The target is a MarR family DNA-binding transcriptional regulator from Propionispira.

Target sequence: MHQLYQTTRAISKNLNYLLGEYGIFSSEWTILKMIKEKGNMSQVALSSYLNIEPAAISKSLVKLEKKGFIERKVGTDKREKNIYLTAIALEQYPDLIQIVAKHREQTLAALSQSQQQELIALLKTMYANTLAK

Starting nanobody, numbered sequentially along the chain: QVQLQESGGGLVQPGGSLRLSCAASGRTSNIALMSWFRQAPGKEREFVATALTSSSSTFYADSVQGRFTVSRDNAKNTVYLQMNSLKPEDTAVYYCAILVDLNPYNEKMYWGQGTQVTVSS

Backbone model:
Amino acid sequence: MHQLYQTTRAISKNLNYLLGEYGIFSSEWTILKMIKEKGNMSQVALSSYLNIEPAAISKSLVKLEKKGFIERKVGTDKREKNIYLTAIALEQYPDLIQIVAKHREQTLAALSQSQQQELIALLKTMYANTLAK
Amino acid sequence: QVQLQESGGGLVQPGGSLRLSCAASGRTSNIALMSWFRQAPGKEREFVATALTSSSSTFYADSVQGRFTVSRDNAKNTVYLQMNSLKPEDTAVYYCAILVDLNPYNEKMYWGQGTQVTVSS
Repeated sequence: MHQLYQTTRAISKNLNYLLGEYGIFSSEWTILKMIKEKGNMSQVALSSYLNIEPAAISKSLVKLEKKGFIERKVGTDKREKNIYLTAIALEQYPDLIQIVAKHREQTLAALSQSQQQELIALLKTMYANTLAK
Repeated sequence: QVQLQESGGGLVQPGGSLRLSCAASGRTSNIALMSWFRQAPGKEREFVATALTSSSSTFYADSVQGRFTVSRDNAKNTVYLQMNSLKPEDTAVYYCAILVDLNPYNEKMYWGQGTQVTVSS
């Protein structure tokens, strides 16, 4: 278990360092990517889709909004605000996607495709055990 | 929505065998794995066995390794647990569970209602 926590923290720290030139953390990148790929969505939908606690999503959205990367607009349902990428975020997105892609390639270096598939299977098995309570 | 129906439980003597079945119905695409769990009276639910859908890989709890075998019948959307050399300590309600990939970031576990296995002389 200790090695898993160390690995996860190291991956996130390295990605945060690379994204730092753009003023973005790895958790914030996940939100930007989701909106770019799936289109605009509410905070509730983001929290549900990403399986992230509402408080953590709220903190990330506040930071992204302050940085000018997202905006909130009332959709056709006036009771619900959707989250949109700004022009600034869209202009920077190609660079961000390349940074993340290279980071993932380096992190997975020396692992074969079969080793990556086995790792996924082991992690899914562990995850299922945590849901068994 | 997925529904799970377990069957095959019952009363058996020590050293005996039982075969549990779990049939999945409803939205059964994107099943990542199928698992068996058990819960004895007054104890927490514990892992028994897992079969992956993407490979022939299986995993077992140490307490059942070599005695229990998990398998799948893809044509029937059914997972089986062959239980041999049963011991009184195997007495529990056995639950079928499946893990479904909802999207790349989220997964959901579905549970059967359970089937009683009692090992007693």

All structures and outcomes here are computed, so every statement about binding is a prediction, not a measurement.

What does A32S+S57H+D101E+M109L do to the starting nanobody?

Result: Predicted affinity is higher, and this variant becomes the baseline. In CDR2, Ser57 has no stable partner, whereas His57 reaches the target's helical Gln117, Glu118 and Ala121. Ser32 and Glu101 preserve the contact and the salt bridge, respectively, with target Lys124. Leu109 keeps target Leu131 and trades Ala128 for Ala132, while the binder's Phe59 gains target Thr125. The added CDR2 contact may help, but no mutation is tested alone.

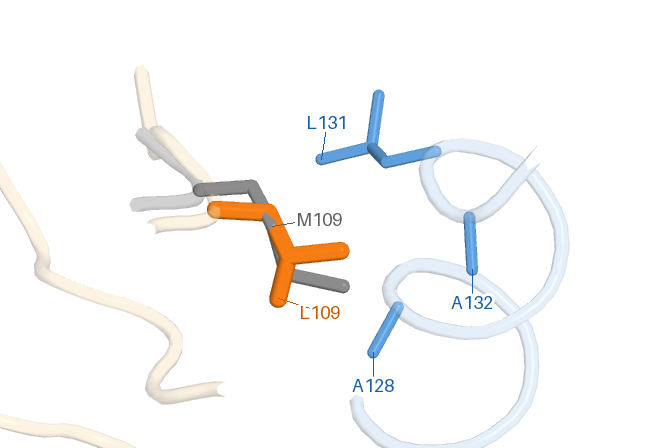
M109L beside target Ala128, Leu131 and Ala132, with the old side chain gray, the new one orange and target residues blue. The close-ups each come from a single predicted structure, whose polar contacts are dashed; the discussion ignores those that don't recur across predictions.

How does S32A+L109P compare with this baseline?

Result: It is expected to reduce affinity sharply. Ala32 in CDR1 still meets target Lys124, but Pro109 in CDR3 keeps only Leu131 and loses Ala132. Proline's shorter reach and constrained backbone may suit this nonpolar helical surface poorly.

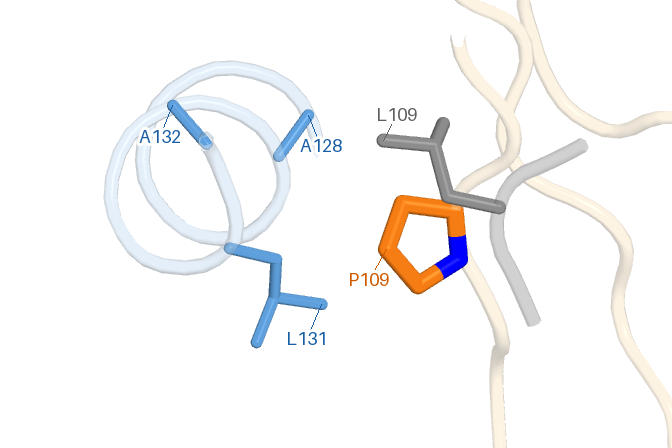
L109P with target Ala128, Leu131 and Ala132.

What happens with L99G+Y105V in CDR3?

Result: Predicted affinity is much lower, and the binder can no longer be placed reliably. In the baseline, Leu99 lies against target Tyr127, and Tyr105 spans target Thr30, Met34, Tyr49 and Leu50. Glycine removes a side chain and valine is far smaller than tyrosine, so lost nonpolar contact is a plausible cause.

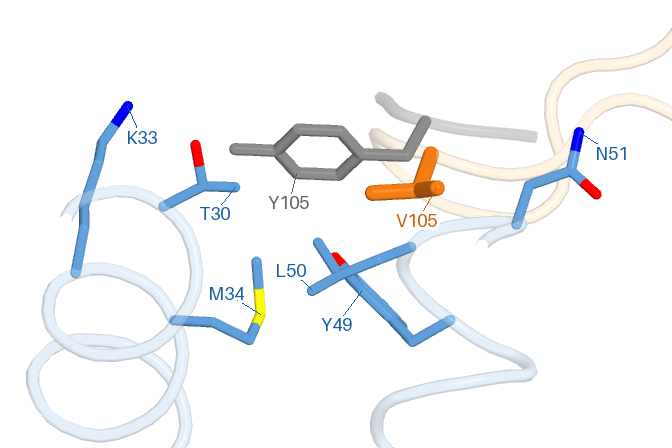
Y105V, overlaid on the earlier design's pose, near target Thr30, Met34, Tyr49 and Leu50.

What is the effect of S32Y+L109F?

Result: The pair is expected to hurt badly, and it yields no dependable model of the complex. The binder's Ser32 normally sits against target Lys124, and Leu109 against Leu131 and Ala132. Aromatic rings may be too bulky at one or both sites.

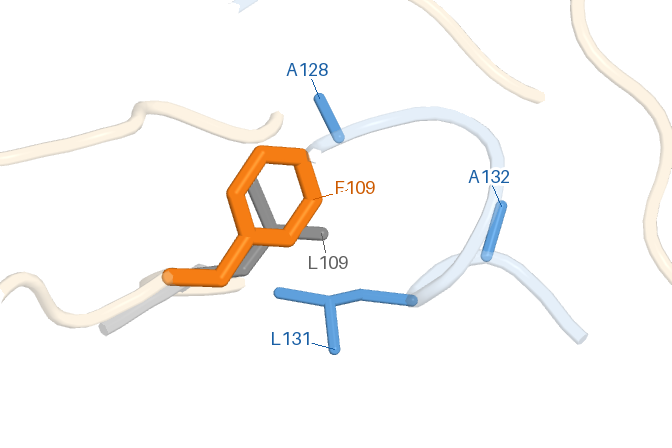
L109F near target Ala128, Leu131 and Ala132.

How does L33A+N106Q fare?

Result: Predicted affinity is far lower, with the binding arrangement left uncertain. The baseline's Leu33 in CDR1 covers target Lys124 and Ala128, which alanine may be too short to do. Asn106 in CDR3 hydrogen-bonds to the backbone of target Ser48 and rests against Asn51. Glutamine keeps the amide, but its extra carbon could misplace it.

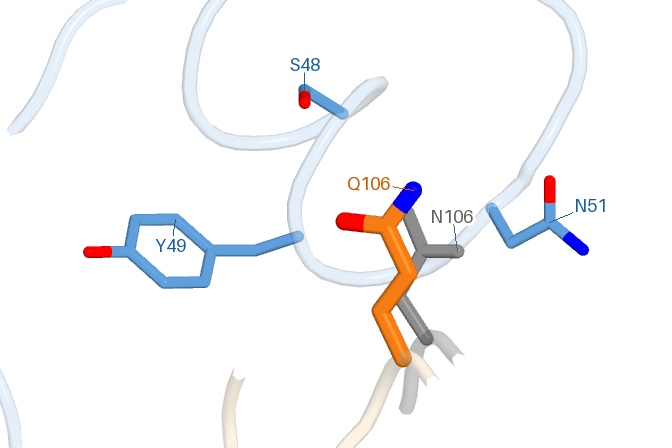
N106Q with target Ser48, Tyr49 and Asn51.

What follows from S32E+F59H?

Result: A large reduction in affinity is expected, and no trustworthy pose emerges. Glutamate at binder position 32 might seem a natural partner for target Lys124, but Glu101 and Glu107 of the binder already pair with that lysine. Phe59 covers target Ala121, Leu122 and Thr125, a largely nonpolar patch that may suit the more polar histidine less well.

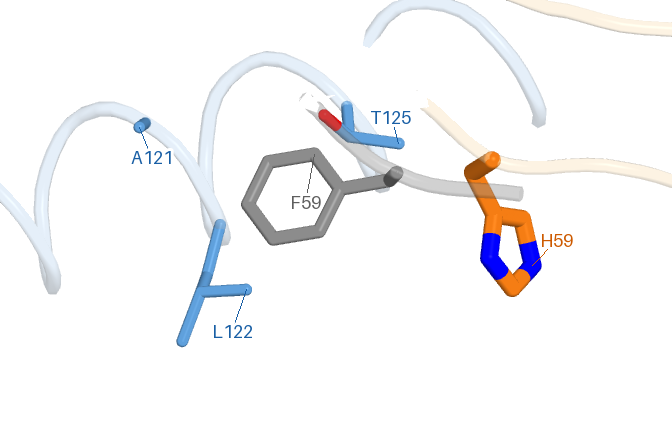
F59H beside target Ala121, Leu122 and Thr125.

What does T50D+P104M change?

Result: Predicted affinity is much lower, and the model cannot settle on a placement. Thr50 in CDR2 lies against target Thr125, where aspartate could bury an unpaired charge. Pro104 only grazes target Tyr49, but its rigidity may shape the CDR3 turn between the binder's Asn103 and Tyr105.

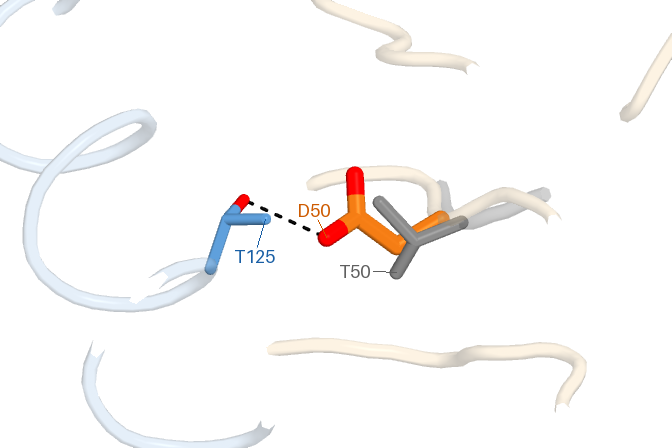
T50D next to target Thr125.

How does the baseline respond to L52Y+L109D?

Result: These mutations are expected to hurt considerably, and the docking becomes unreliable. Leu52 in CDR2 faces target Ala121, where tyrosine may not fit. Aspartate at binder position 109 would bring a charge to the nonpolar Leu131 and Ala132 that leucine contacts.

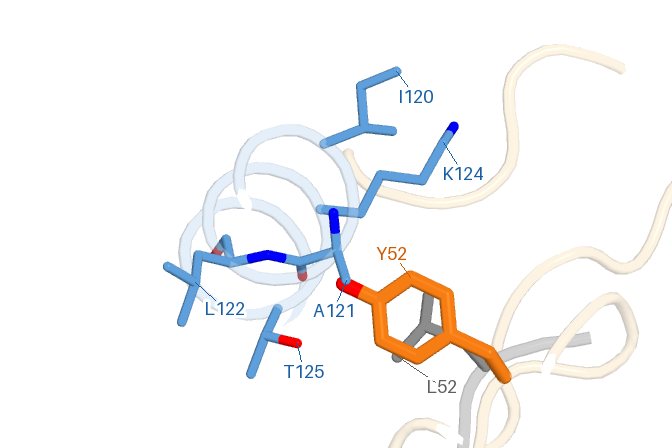
L52Y, overlaid on the earlier design's pose, near target Ala121, Lys124 and Thr125.

What about L52A+T53V in CDR2?

Result: This variant is expected to enhance affinity and becomes the baseline. Ala52 only brushes target Ala121, which Leu52 contacted more fully, and neither threonine nor valine at binder position 53 has a lasting partner. The binder's Leu33 also loses target Ala128. The contacts do not explain the gain, although a smaller residue 52 might let the loop settle more comfortably.

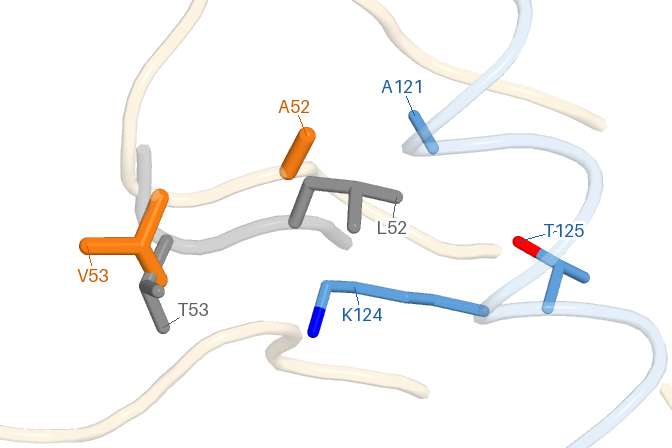
L52A+T53V with target Ala121, Lys124 and Thr125.

Where does N30G+E107L lead?

Result: Predicted affinity is higher, and both mutations join the baseline. Position 30 in CDR1 makes no persistent target contact before or after. In CDR3, Glu107 forms a salt bridge with target Lys124 and touches Tyr127, while Leu107 lies against both without the charge pairing. Leucine plausibly suits the lysine's hydrocarbon stem and the tyrosine ring, with the binder's Glu101 still supplying a salt bridge. Gly30 could also contribute through loop shape.

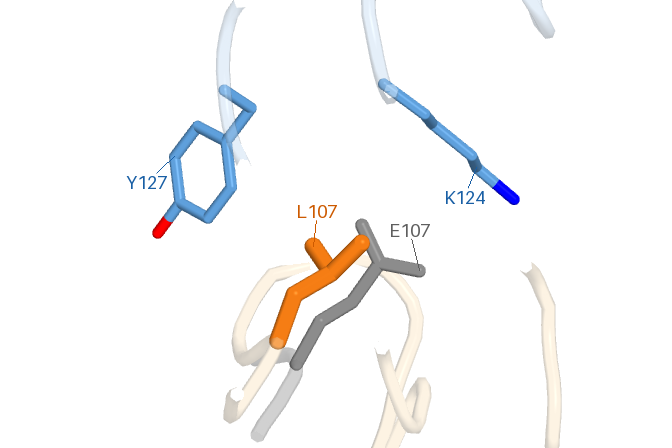
E107L beside target Lys124 and Tyr127.

What comes of L33Y+H57Y+E101G+P104E?

Result: Predicted affinity is far lower, with no credible binding geometry. Tyrosines replace Leu33, which now contacts target Lys124 and Thr125, and His57, which meets target Gln117 and Glu118. Gly101 cannot form the salt bridge to Lys124, and Glu104 replaces the rigid proline near target Tyr49. Any of these could be responsible.

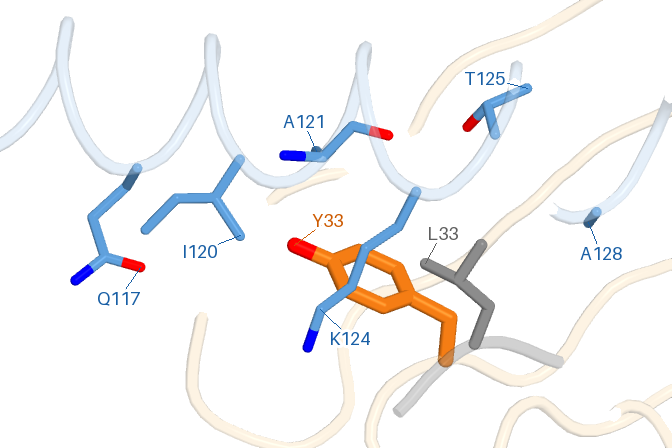
L33Y near target Ala121, Lys124, Thr125 and Ala128.

How does S55A+N103E perform?

Result: It is expected to reduce affinity greatly. Binder residue 55 skims target Gln117 as either serine or alanine. Glu103 still touches target Tyr49 but lacks Asn103's hydrogen bond to its backbone, and the binder's Asn106 loses its own bond to that backbone. One likely explanation is that asparagine can donate a hydrogen bond and a carboxylate cannot.

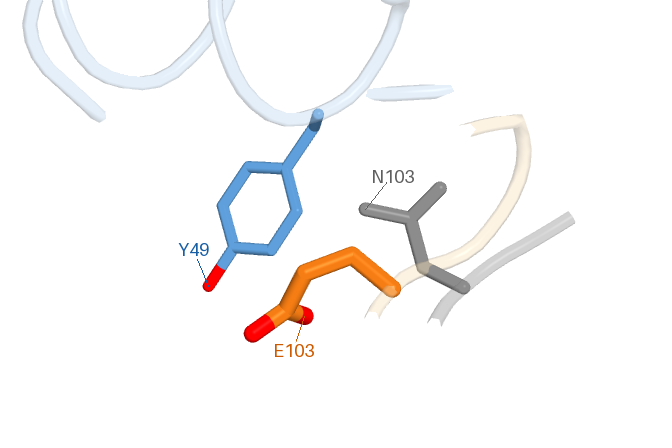
N103E against target Tyr49.

What does L33W+L107R do?

Result: The combination is expected to hurt substantially, leaving the binder's position unresolved. Tryptophan may crowd the space Leu33 occupies against target Lys124 and Thr125. Arginine replaces the leucine that contacts target Lys124 and Tyr127, and its positive charge could repel the lysine.

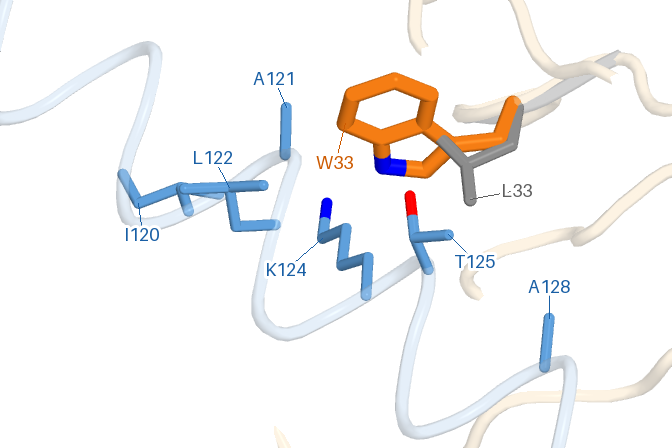
L33W, overlaid on the earlier design's pose, near target Ala121, Lys124, Thr125 and Ala128.

What is the outcome of H57I+F59D+N103S+L109I?

Result: Predicted affinity is much lower. Phe59 lies across target Glu118, Ala121 and Leu122, but Asp59 holds none of them, perhaps because it is short and shares Glu118's charge. Ile57 keeps target Glu118 and exchanges Gln117 for Ala121. Ile109 retains Leu131 but gives up Ala128 and Ala132. Ser103 preserves the hydrogen bond to the target's Tyr49 backbone, yet the binder's Asn106 loses its bond there, and Thr50 loses target Thr125. The damage cannot be assigned to one mutation.

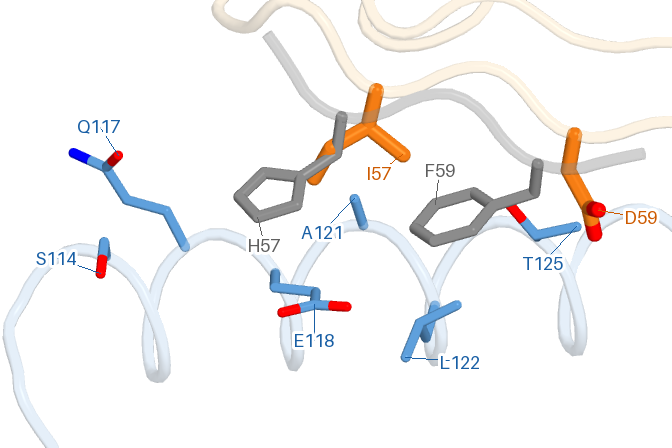
H57I+F59D with target Gln117, Glu118, Ala121 and Leu122.

How does S32G+N103D affect the interface?

Result: It is expected to reduce affinity by a wide margin. In this baseline Ser32 hydrogen-bonds to target Lys124, a link glycine loses. Asp103 stays against target Tyr49 without the backbone hydrogen bond, and the binder's Asn106 loses contact with target Asn51. Since aspartate matches asparagine in size, this supports the inference that position 103 needs a donor, though S32G may share the blame.

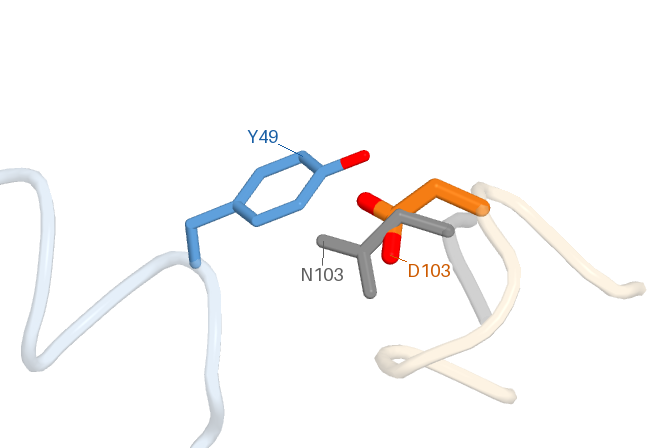
N103D against target Tyr49.

What happens with F59L+L107S?

Result: Predicted affinity is far lower. Leu59 keeps target Leu122 and gains Thr125 but leaves Glu118 and Ala121. Ser107 loses target Lys124 and scarcely reaches Tyr127. Elsewhere in the binder, Ser32 touches Lys124 without its hydrogen bond, Asn106 loses its bond to the Tyr49 backbone, and Leu109 loses Ala132. The smaller side chains may loosen the fit across the interface.

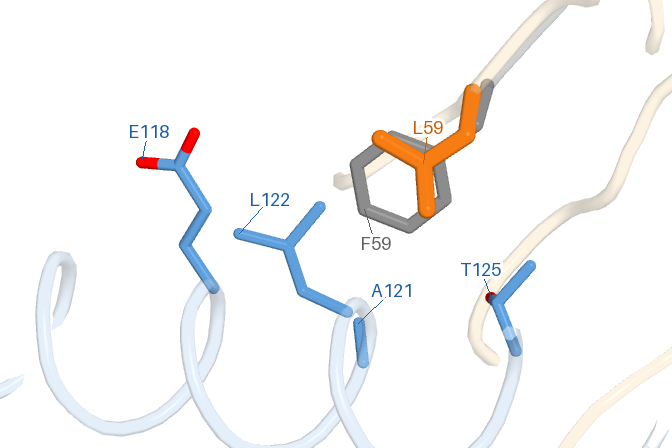
F59L beside target Glu118, Ala121, Leu122 and Thr125.

How does L33W+L99M turn out?

Result: It is expected to hurt severely, and the complex cannot be modelled with confidence. Both of the baseline's leucines contact target Lys124, and Leu33 also meets Thr125. Methionine is a fairly mild substitute, and tryptophan at 33 has now appeared with different partners and the same outcome. Its bulk is therefore the likelier cause, though it is never tested alone.

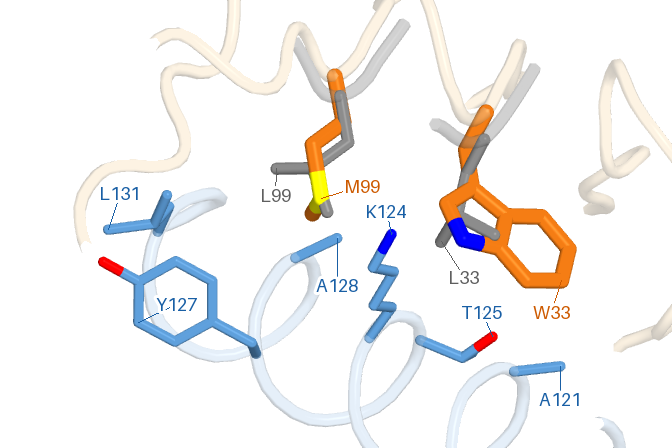
L33W+L99M near target Lys124, Thr125, Tyr127 and Ala128.

The best design overall carries N30G+A32S+L52A+T53V+S57H+D101E+E107L+M109L. Its predicted affinity is far higher than the starting nanobody's, and its modelled interface is moderately confident.

Final sequence: QVQLQESGGGLVQPGGSLRLSCAASGRTSGISLMSWFRQAPGKEREFVATAAVSSSHTFYADSVQGRFTVSRDNAKNTVYLQMNSLKPEDTAVYYCAILVELNPYNLKLYWGQGTQVTVSS

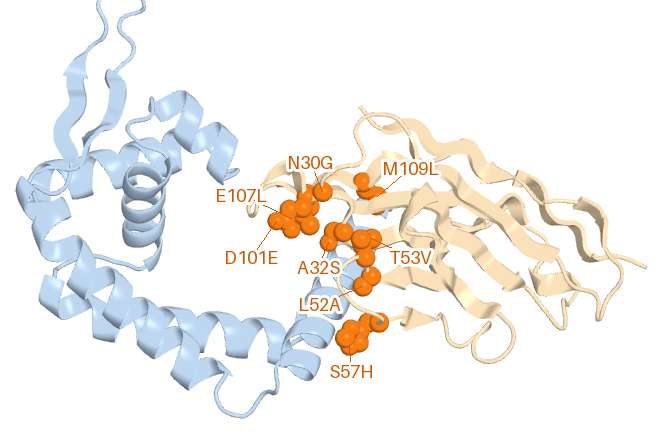
The final complex, with the target pale blue, the binder pale orange and side chains that differ from the start as orange spheres.

What does this target want from a binder?

The predictions favor close coverage of the target helix from Gln117 to Ala132. Around its Lys124, the binder offers a hydrogen bond from Ser32, a salt bridge from Glu101 and nonpolar contact from Leu33, Leu99 and Leu107. Toward the helix's start, the models favor His57 by Gln117 and Glu118, aromatic Phe59 over Ala121 and Leu122, and a small residue at 52. Binder Thr50 and Phe47 meet Thr125. At the far end, Leu109 covers Ala128, Leu131 and Ala132, with framework Phe37 and Trp111 also against Ala132.

At a second patch, the predictions favor a large aromatic residue at binder position 105 across target Thr30, Met34, Tyr49 and Leu50. It is flanked by Asn103 and Asn106, whose short, neutral side chains suit hydrogen bonding to the backbone of target Ser48 and Tyr49.

The predictions disfavor variants with aromatic bulk at binder positions 32, 33, 52 or 109, acids at 50, 59, 103 or 109, arginine at 107, or much smaller residues at 33, 99, 105 or 107. Because every variant combines mutations, these preferences for individual positions remain inferences.